# Reading the interface of a minibinder against an Hsp90 activator homologue

The target is a Chloroflexota protein containing an Activator of Hsp90 ATPase homologue 1/2-like C-terminal domain.

Target sequence: MRMVQQRPSDPTTLVIETLFCHTSAETVFNYLTQPALLQQWWPQEATIEPCCGGQYHLSWPQMNWHLRGQYLCFEPGARLTFTWHWDHDEEGTSETVVDVIIEQAVNGDIRLQLTQGPYAETPEDQNLRLEHHLPGWLHFLPRLQACVQATGR

Starting 72-residue binder: PTEEERKEQEKLLAEVRDVLENGILSADDRYILMQAAYEIKRFLGGSKKPINEKYNKVAKEIVRRARERSGQ

This is the structural model for those sequences.
């Protein structure tokens, strides 16, 4: 079983790949967009307007963490694009966009590619990219993988 | 931020870094401490955001428990 992997990219982006077996592209998409399914692997609470232009709010109240944004692309089973900001981000923190593409591979596995950016090459943005955003994805995406694969068994 | 707050956060950052490098941590605790280090560095670097007290308390407890396991 392939682990969640950061893929090579220039310093202005993060690229992360996740593979799933025994599932469908629609199921993976639903785990990113339905509050009850999101809550199995990522936020403690989720409020989602599930459409292009819709807003989302993910929160971890015990940590006082709040992530908010708006969907720029909402294509069930295929693509999800959304803006990204934490309530605790500094004024002037680079605004990043997350672009998730879901595809079925020839062997039937589902591939999720996540791209986030742009990041400036400043020390602040490189810390944001490598010390904040990347560790979060590497921590939570394996949980998504486990949750999705468990339902397909 | 007061001088006392800055000194407390400098001490906590050092403890967090030590535990991350030398301690035995669950994946959840490691992630929380990594984020704590990131937030403390922003605070010490001149952030206008106040210290997240809920998160700061959680990080301190993880450090305390990790040090008890190591005999520190």

The target's site comprises P61 to W65, a loop from D87 to E90, and helical residues between N127 and R143. The binder meets it with helix 2, helix 3 and the loop between them. All structures and binding effects here are model predictions, and experiments might show otherwise.

Mutations always name binder residues, and each design is made from, and compared with, the best design so far.

## Design 1

Problem: Binder Y31, in helix 2, rests against target W65, P135, G136, H139 and F140. Does Y31→Q reduce predicted affinity?

Solution: Yes, it seems to decrease. Of these partners, glutamine keeps only H139, probably because a slim polar chain cannot cover this largely nonpolar patch as a ring does.

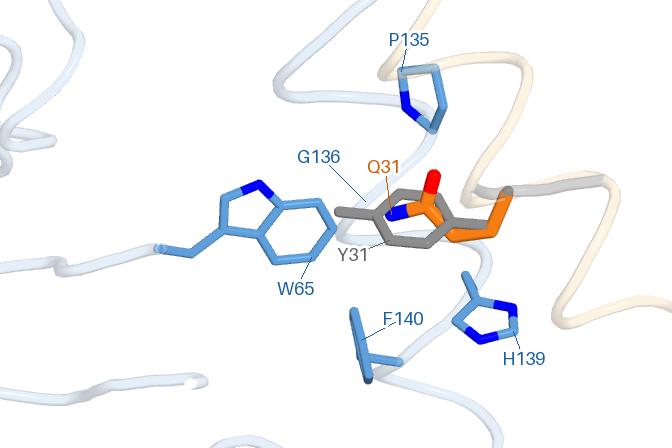
Y31→Q beside target W65, P135, G136, H139 and F140, with the old side chain gray, the new one orange and target residues blue. Dashes in these pictures mark polar contacts in a single prediction; only those that persist from model to model count as bonds in the text.

## Design 2

Problem: Y31 covers that patch, while the binder's loop residue N52 hydrogen-bonds to the backbone of target M63. Does Y31→D/N52→I help or harm predicted binding?

Solution: It harms it greatly, and no reliable complex emerges. Aspartate plausibly suits the nonpolar patch poorly, and isoleucine's side chain cannot hydrogen-bond, but their effects are not separated.

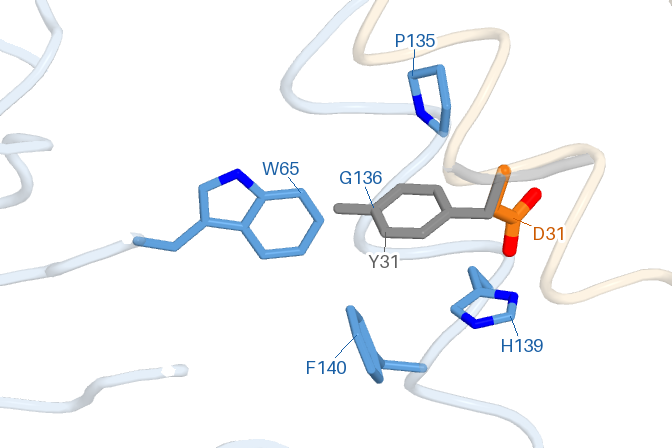
Y31→D, laid onto the earlier pose, with target W65, P135, G136, H139 and F140.

## Design 3

Problem: Y38 in helix 2 lies against target N127, L128, E131 and H132, and Y55 in helix 3 against target W65. Does Y38→T/Y55→K show enhanced predicted affinity?

Solution: No, it is comparable, and the starting design stays. T38 keeps only H132, K55 meets target M63, and binder E39 gains a hydrogen bond to W65. New contacts may offset the lost rings.

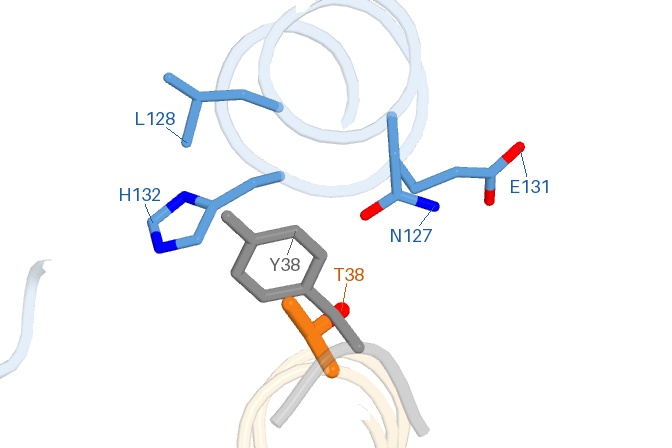
Y38→T with target N127, L128, E131 and H132.

## Design 4

Problem: Y38 spans target N127, L128, E131 and H132. Determine whether Y38→F retains, exceeds or falls short of the starting design's predicted binding.

Solution: It retains it and is not adopted. Phenylalanine touches the same residues, suggesting that the hydroxyl adds little.

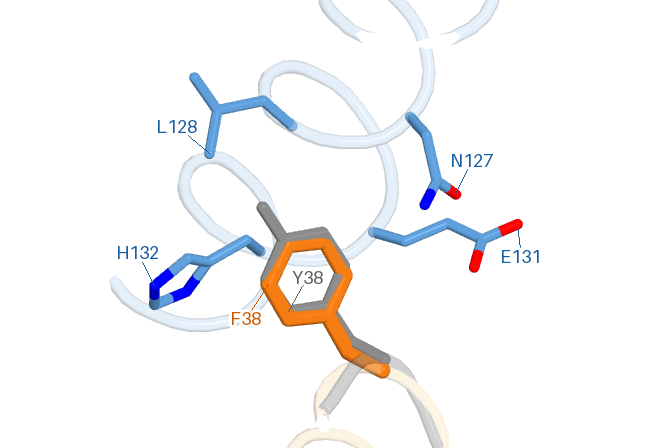
Y38→F with target N127, L128, E131 and H132.

## Design 5

Problem: Q35, in helix 2, touches target W65 and hydrogen-bonds to H132 and the backbone of E131. Does Q35→H push predicted affinity up or down?

Solution: Down. Histidine touches W65 and H132 but makes neither hydrogen bond. Its rigid ring probably cannot place polar atoms where glutamine does.

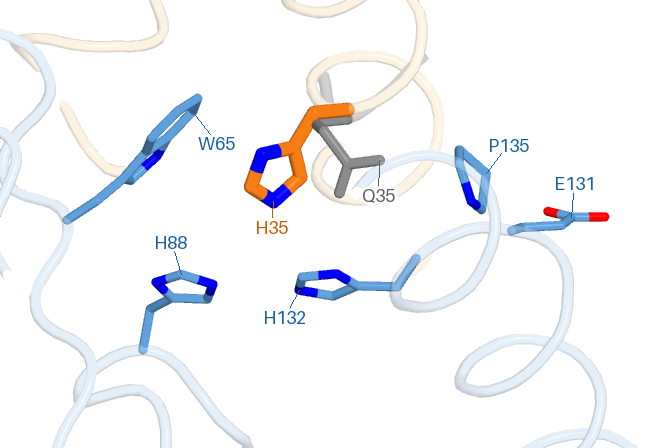
Q35→H with target W65, H88, E131, H132 and P135.

## Design 6

Problem: Q35 bonds to target E131 and H132, whereas binder I62, in helix 3, has no lasting contact with the target. Does Q35→M/I62→V reduce predicted affinity?

Solution: No, it seems steady, and the starting design stays. Methionine gives up the hydrogen bonds but lies against target W65, H132 and P135, while V62 remains out of contact. Opposing effects could be cancelling.

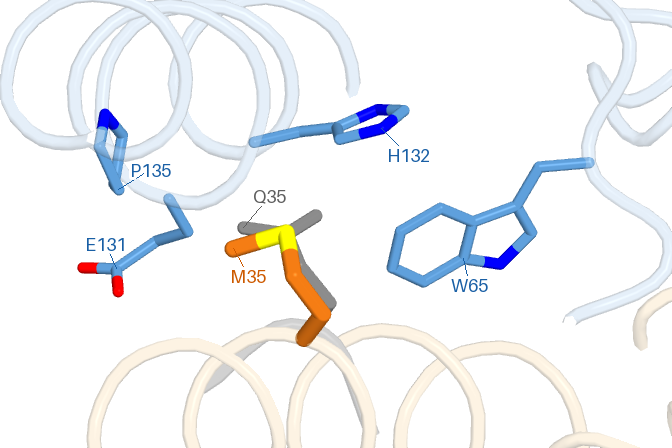
Q35→M with target W65, E131, H132 and P135.

## Design 7

Problem: Binder I62 sits outside the interface. Does I62→V alone help or harm predicted binding?

Solution: It helps, and this becomes the best design so far. Valine does not reach the target either. Binder K49 gains contact with target H88 and E90, while binder D28 loses its hydrogen bond to target H139, so the contacts offer no clear explanation. The gain also suggests that Q35→M carries a cost in design 6.

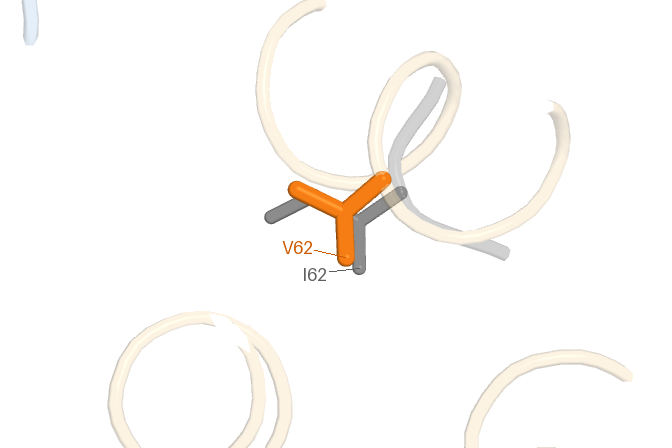
I62→V, with no target residue close enough to draw.

## Design 8

Problem: Y38 meets target N127, L128, E131 and H132, and the backbone of binder loop residue K48 hydrogen-bonds to target E90. Does Y38→F/K48→P show enhanced predicted affinity?

Solution: No, it is diminished. F38 loses L128, and P48 only grazes E90. Since Y38→F alone is neutral in design 4, proline is the likelier cause: it lacks a backbone NH and restricts the loop's shape.

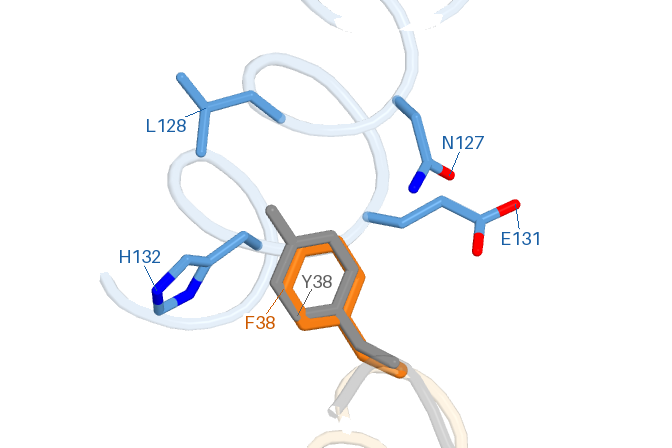
Y38→F with target N127, L128, E131 and H132.

## Design 9

Problem: In helix 3, E53 makes no regular target contact, and Y55 now leans on target M63 and W65. Determine whether E53→A/Y55→F retains, exceeds or falls short of the predicted binding of the best design so far.

Solution: It exceeds it by a wide margin, and both mutations join V62 going forward. F55 keeps the same partners, and A53 makes no contact. Binder I32 gains contact with M63 and Q35 with W65, while D28 regains its bond to H139. Phenylalanine may suit the nonpolar surface better, and alanine may steady the helix, but neither is tested alone.

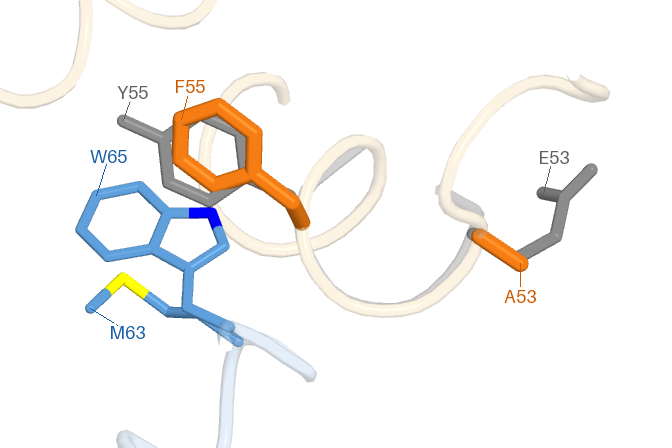
E53→A/Y55→F with target M63 and W65.

## Design 10

Problem: K54, in helix 3, hydrogen-bonds to the backbone of target P61 and runs along Q62, M63 and N64. Does K54→A push predicted affinity up or down?

Solution: Neither, it seems, so design 9 stays. Alanine touches only M63, implying that lysine's other contacts contribute little overall.

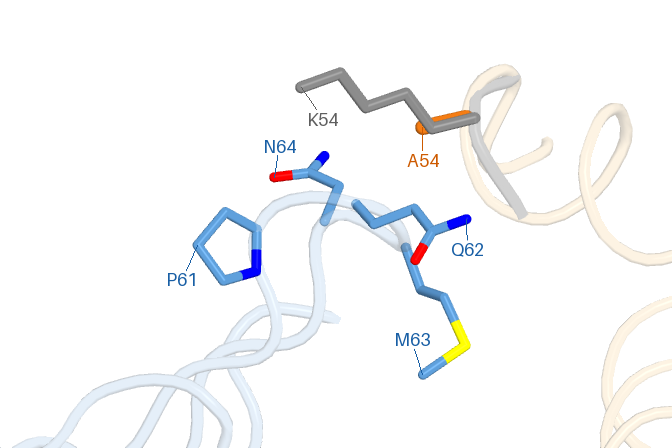
K54→A with target P61, Q62, M63 and N64.

## Design 11

Problem: In helix 2, D28 hydrogen-bonds to target H139 and forms a salt bridge with R143, while K41 forms one with target E131. Does D28→Q/K41→V reduce predicted affinity?

Solution: Yes, it seems to fall sharply. Q28 keeps just a hydrogen bond to R143, V41 loses touch with the target, and Q35 loses its bond to E131. Removing both charge pairs is a plausible cause, though their shares are unknown.

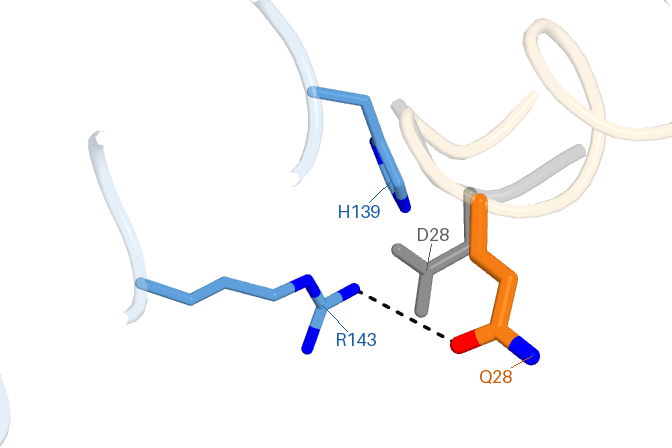
D28→Q with target H139 and R143.

## Design 12

Problem: In design 9, Y38 still lies against target N127, L128, E131 and H132. Does Y38→F help or harm predicted binding here?

Solution: Neither, really, and tyrosine stays. The ring keeps its partners. K48's backbone bond to E90 disappears without evident cost, so the decline in design 8 may owe more to loop shape than to that bond.

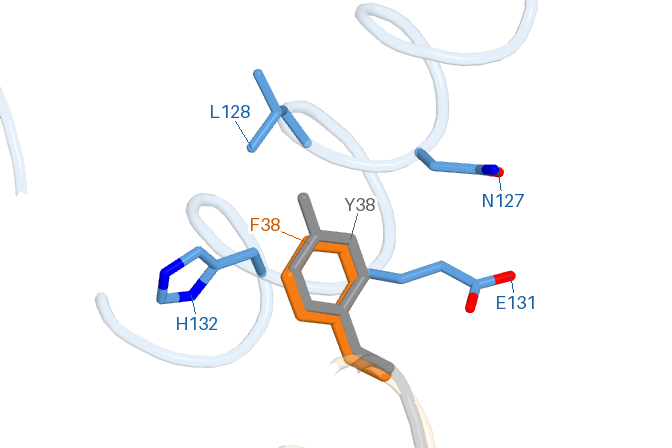
Y38→F with target N127, L128, E131 and H132.

## Design 13

Problem: Y38 covers target N127, L128, E131 and H132, and F55 covers target M63 and W65. Does Y38→K/F55→Y show enhanced predicted affinity?

Solution: No, it is greatly diminished, and the binder cannot be placed reliably. Threonine is tolerated at 38 in design 3, so losing the ring seems an insufficient explanation. Lysine's charge or length may be at fault, possibly compounded by the hydroxyl at 55.

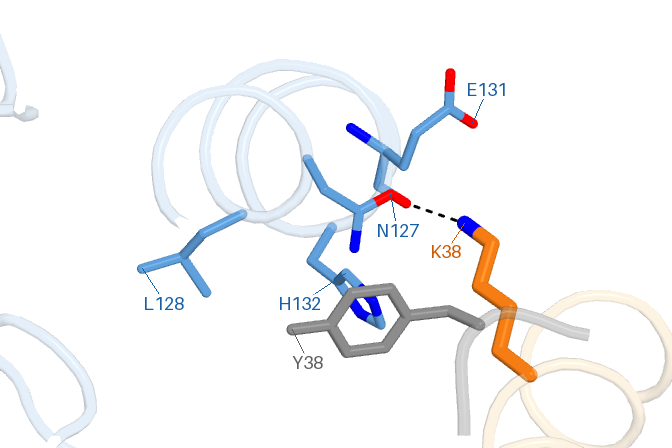
Y38→K with target N127, L128, E131 and H132.

## Design 14

Problem: K48 bonds through its backbone to target E90, and F55 contacts target M63 and W65. Determine whether K48→H/F55→Y retains, exceeds or falls short of design 9's predicted binding.

Solution: It falls short. H48 keeps the bond and Y55 keeps its partners, but I32 loses M63 and Q35 loses W65. Those contacts appear alongside F55 in design 9, hinting that phenylalanine seats the binder better, although H48 may contribute to the decline.

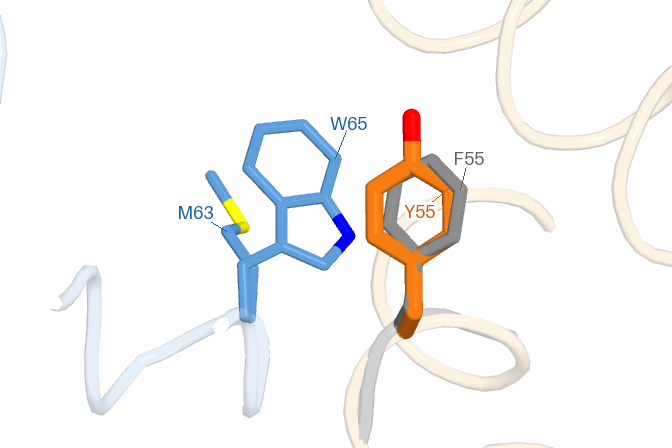
F55→Y with target M63 and W65.

## Design 15

Problem: K41 pairs with target E131, and K54 lies along target P61 to N64. Does K41→H/K54→M push predicted affinity up or down?

Solution: Neither direction, it seems, and design 9 stays. H41 merely brushes target N127, M54 touches Q62 and N64, and Q35 trades its bond to the E131 backbone for one to the H132 backbone. The K41 salt bridge looks dispensable, which points toward D28→Q in design 11, though valine at 41 could have its own cost.

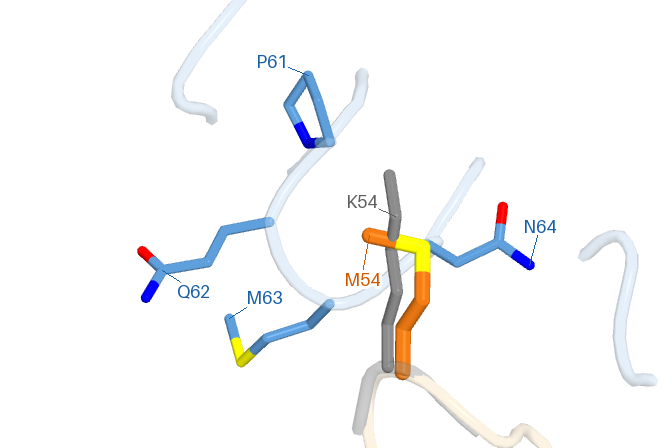
K54→M with target P61, Q62, M63 and N64.

## Design 16

Problem: Y31 still sits against target W65, P135, G136, H139 and F140. Does Y31→E reduce predicted affinity?

Solution: Yes, it seems to drop steeply, leaving no dependable binding arrangement. Glutamate probably both forfeits the ring's packing and puts a charge where shedding water is costly.

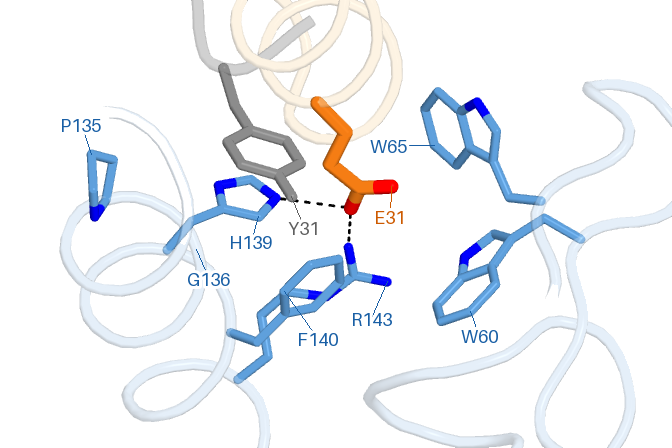
Y31→E with target W60, W65, P135, G136, H139, F140 and R143.

## Design 17

Problem: Y31 meets that same target patch. Does Y31→F help or harm predicted binding?

Solution: Neither, really, so tyrosine stays. Phenylalanine preserves contact with W65, P135, G136, H139 and F140, suggesting that the ring matters and the hydroxyl does not.

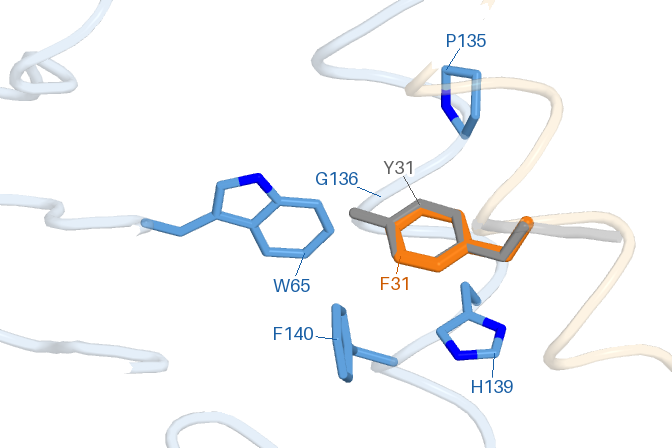
Y31→F with target W65, P135, G136, H139 and F140.

## Design 18

Problem: I32, in helix 2, nestles against target M63, and K41 pairs with target E131. Does I32→A/K41→N show enhanced predicted affinity?

Solution: No, it is much diminished. Neither new residue holds contact with the target, and binder Q35, N52 and K54 each lose a hydrogen bond to its backbone. Given design 15, lost nonpolar bulk at 32 is the likelier cause, but it is not isolated.

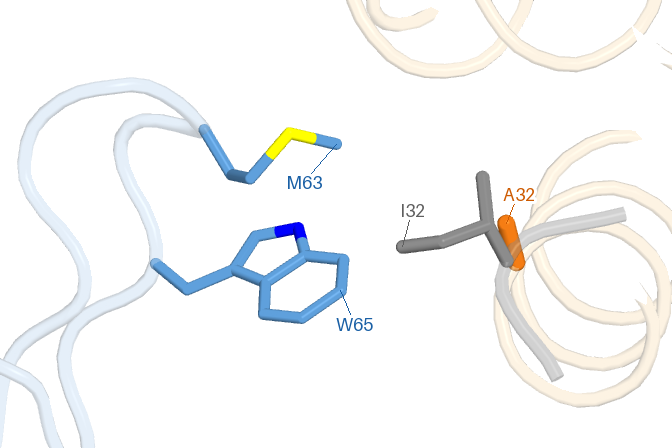
I32→A with target M63 and W65.

## Design 19

Problem: Y31 lies across target W65, P135, G136, H139 and F140. Determine whether Y31→R retains, exceeds or falls short of design 9's predicted binding.

Solution: It falls far short, with no trustworthy complex. As with glutamate, charge appears ill suited to this patch, and nearby target R143 may add repulsion.

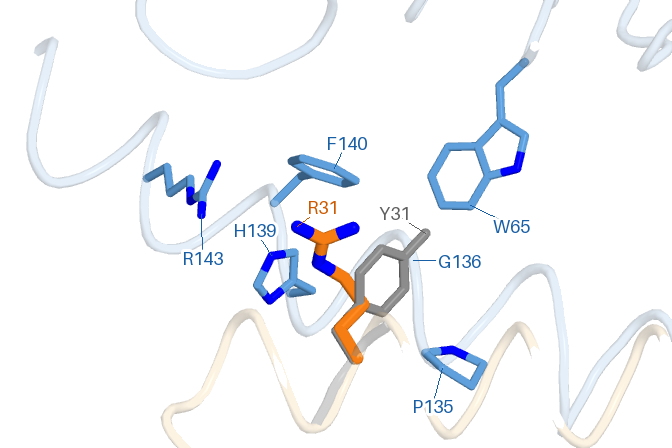
Y31→R, laid onto the earlier pose, with target W65, P135, G136, H139, F140 and R143.

## What the target favors

The best design overall is design 9, carrying E53→A/Y55→F/I62→V. It is predicted to bind far better than the start, with a confidently modelled interface.

Final sequence: PTEEERKEQEKLLAEVRDVLENGILSADDRYILMQAAYEIKRFLGGSKKPINAKFNKVAKEVVRRARERSGQ

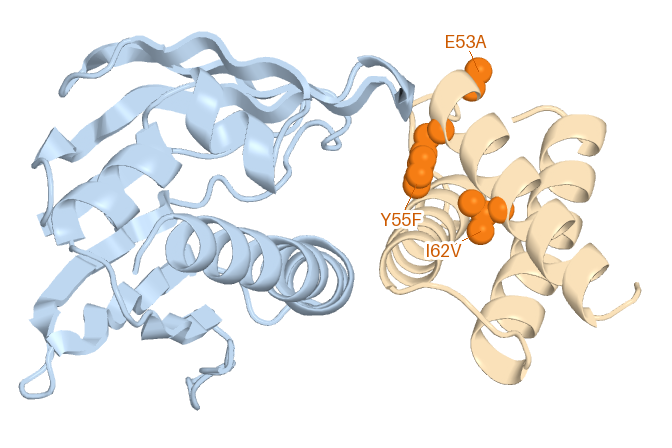
The final complex, with the target pale blue, the binder pale orange and side chains that differ from the start as orange spheres.

The predictions most clearly favor an aromatic ring, tyrosine or phenylalanine, at binder position 31, against target W65, P135, G136, H139 and F140. They also favor glutamine at 35, bonding to target E131 and H132. Paired mutations suggest keeping isoleucine at 32 and phenylalanine at 55 around target M63 and W65, and aspartate at 28 facing target H139 and R143.

Position 38 accepts either tyrosine or phenylalanine, and 54 accepts alanine. Away from the interface, the predictions favor valine at 62, while alanine at 53 is supported only together with F55.

They argue against glutamine or a charge at 31 and histidine at 35. Less certainly, they also disfavor alanine at 32, lysine at 38, proline at 48 and loss of the negative charge at 28.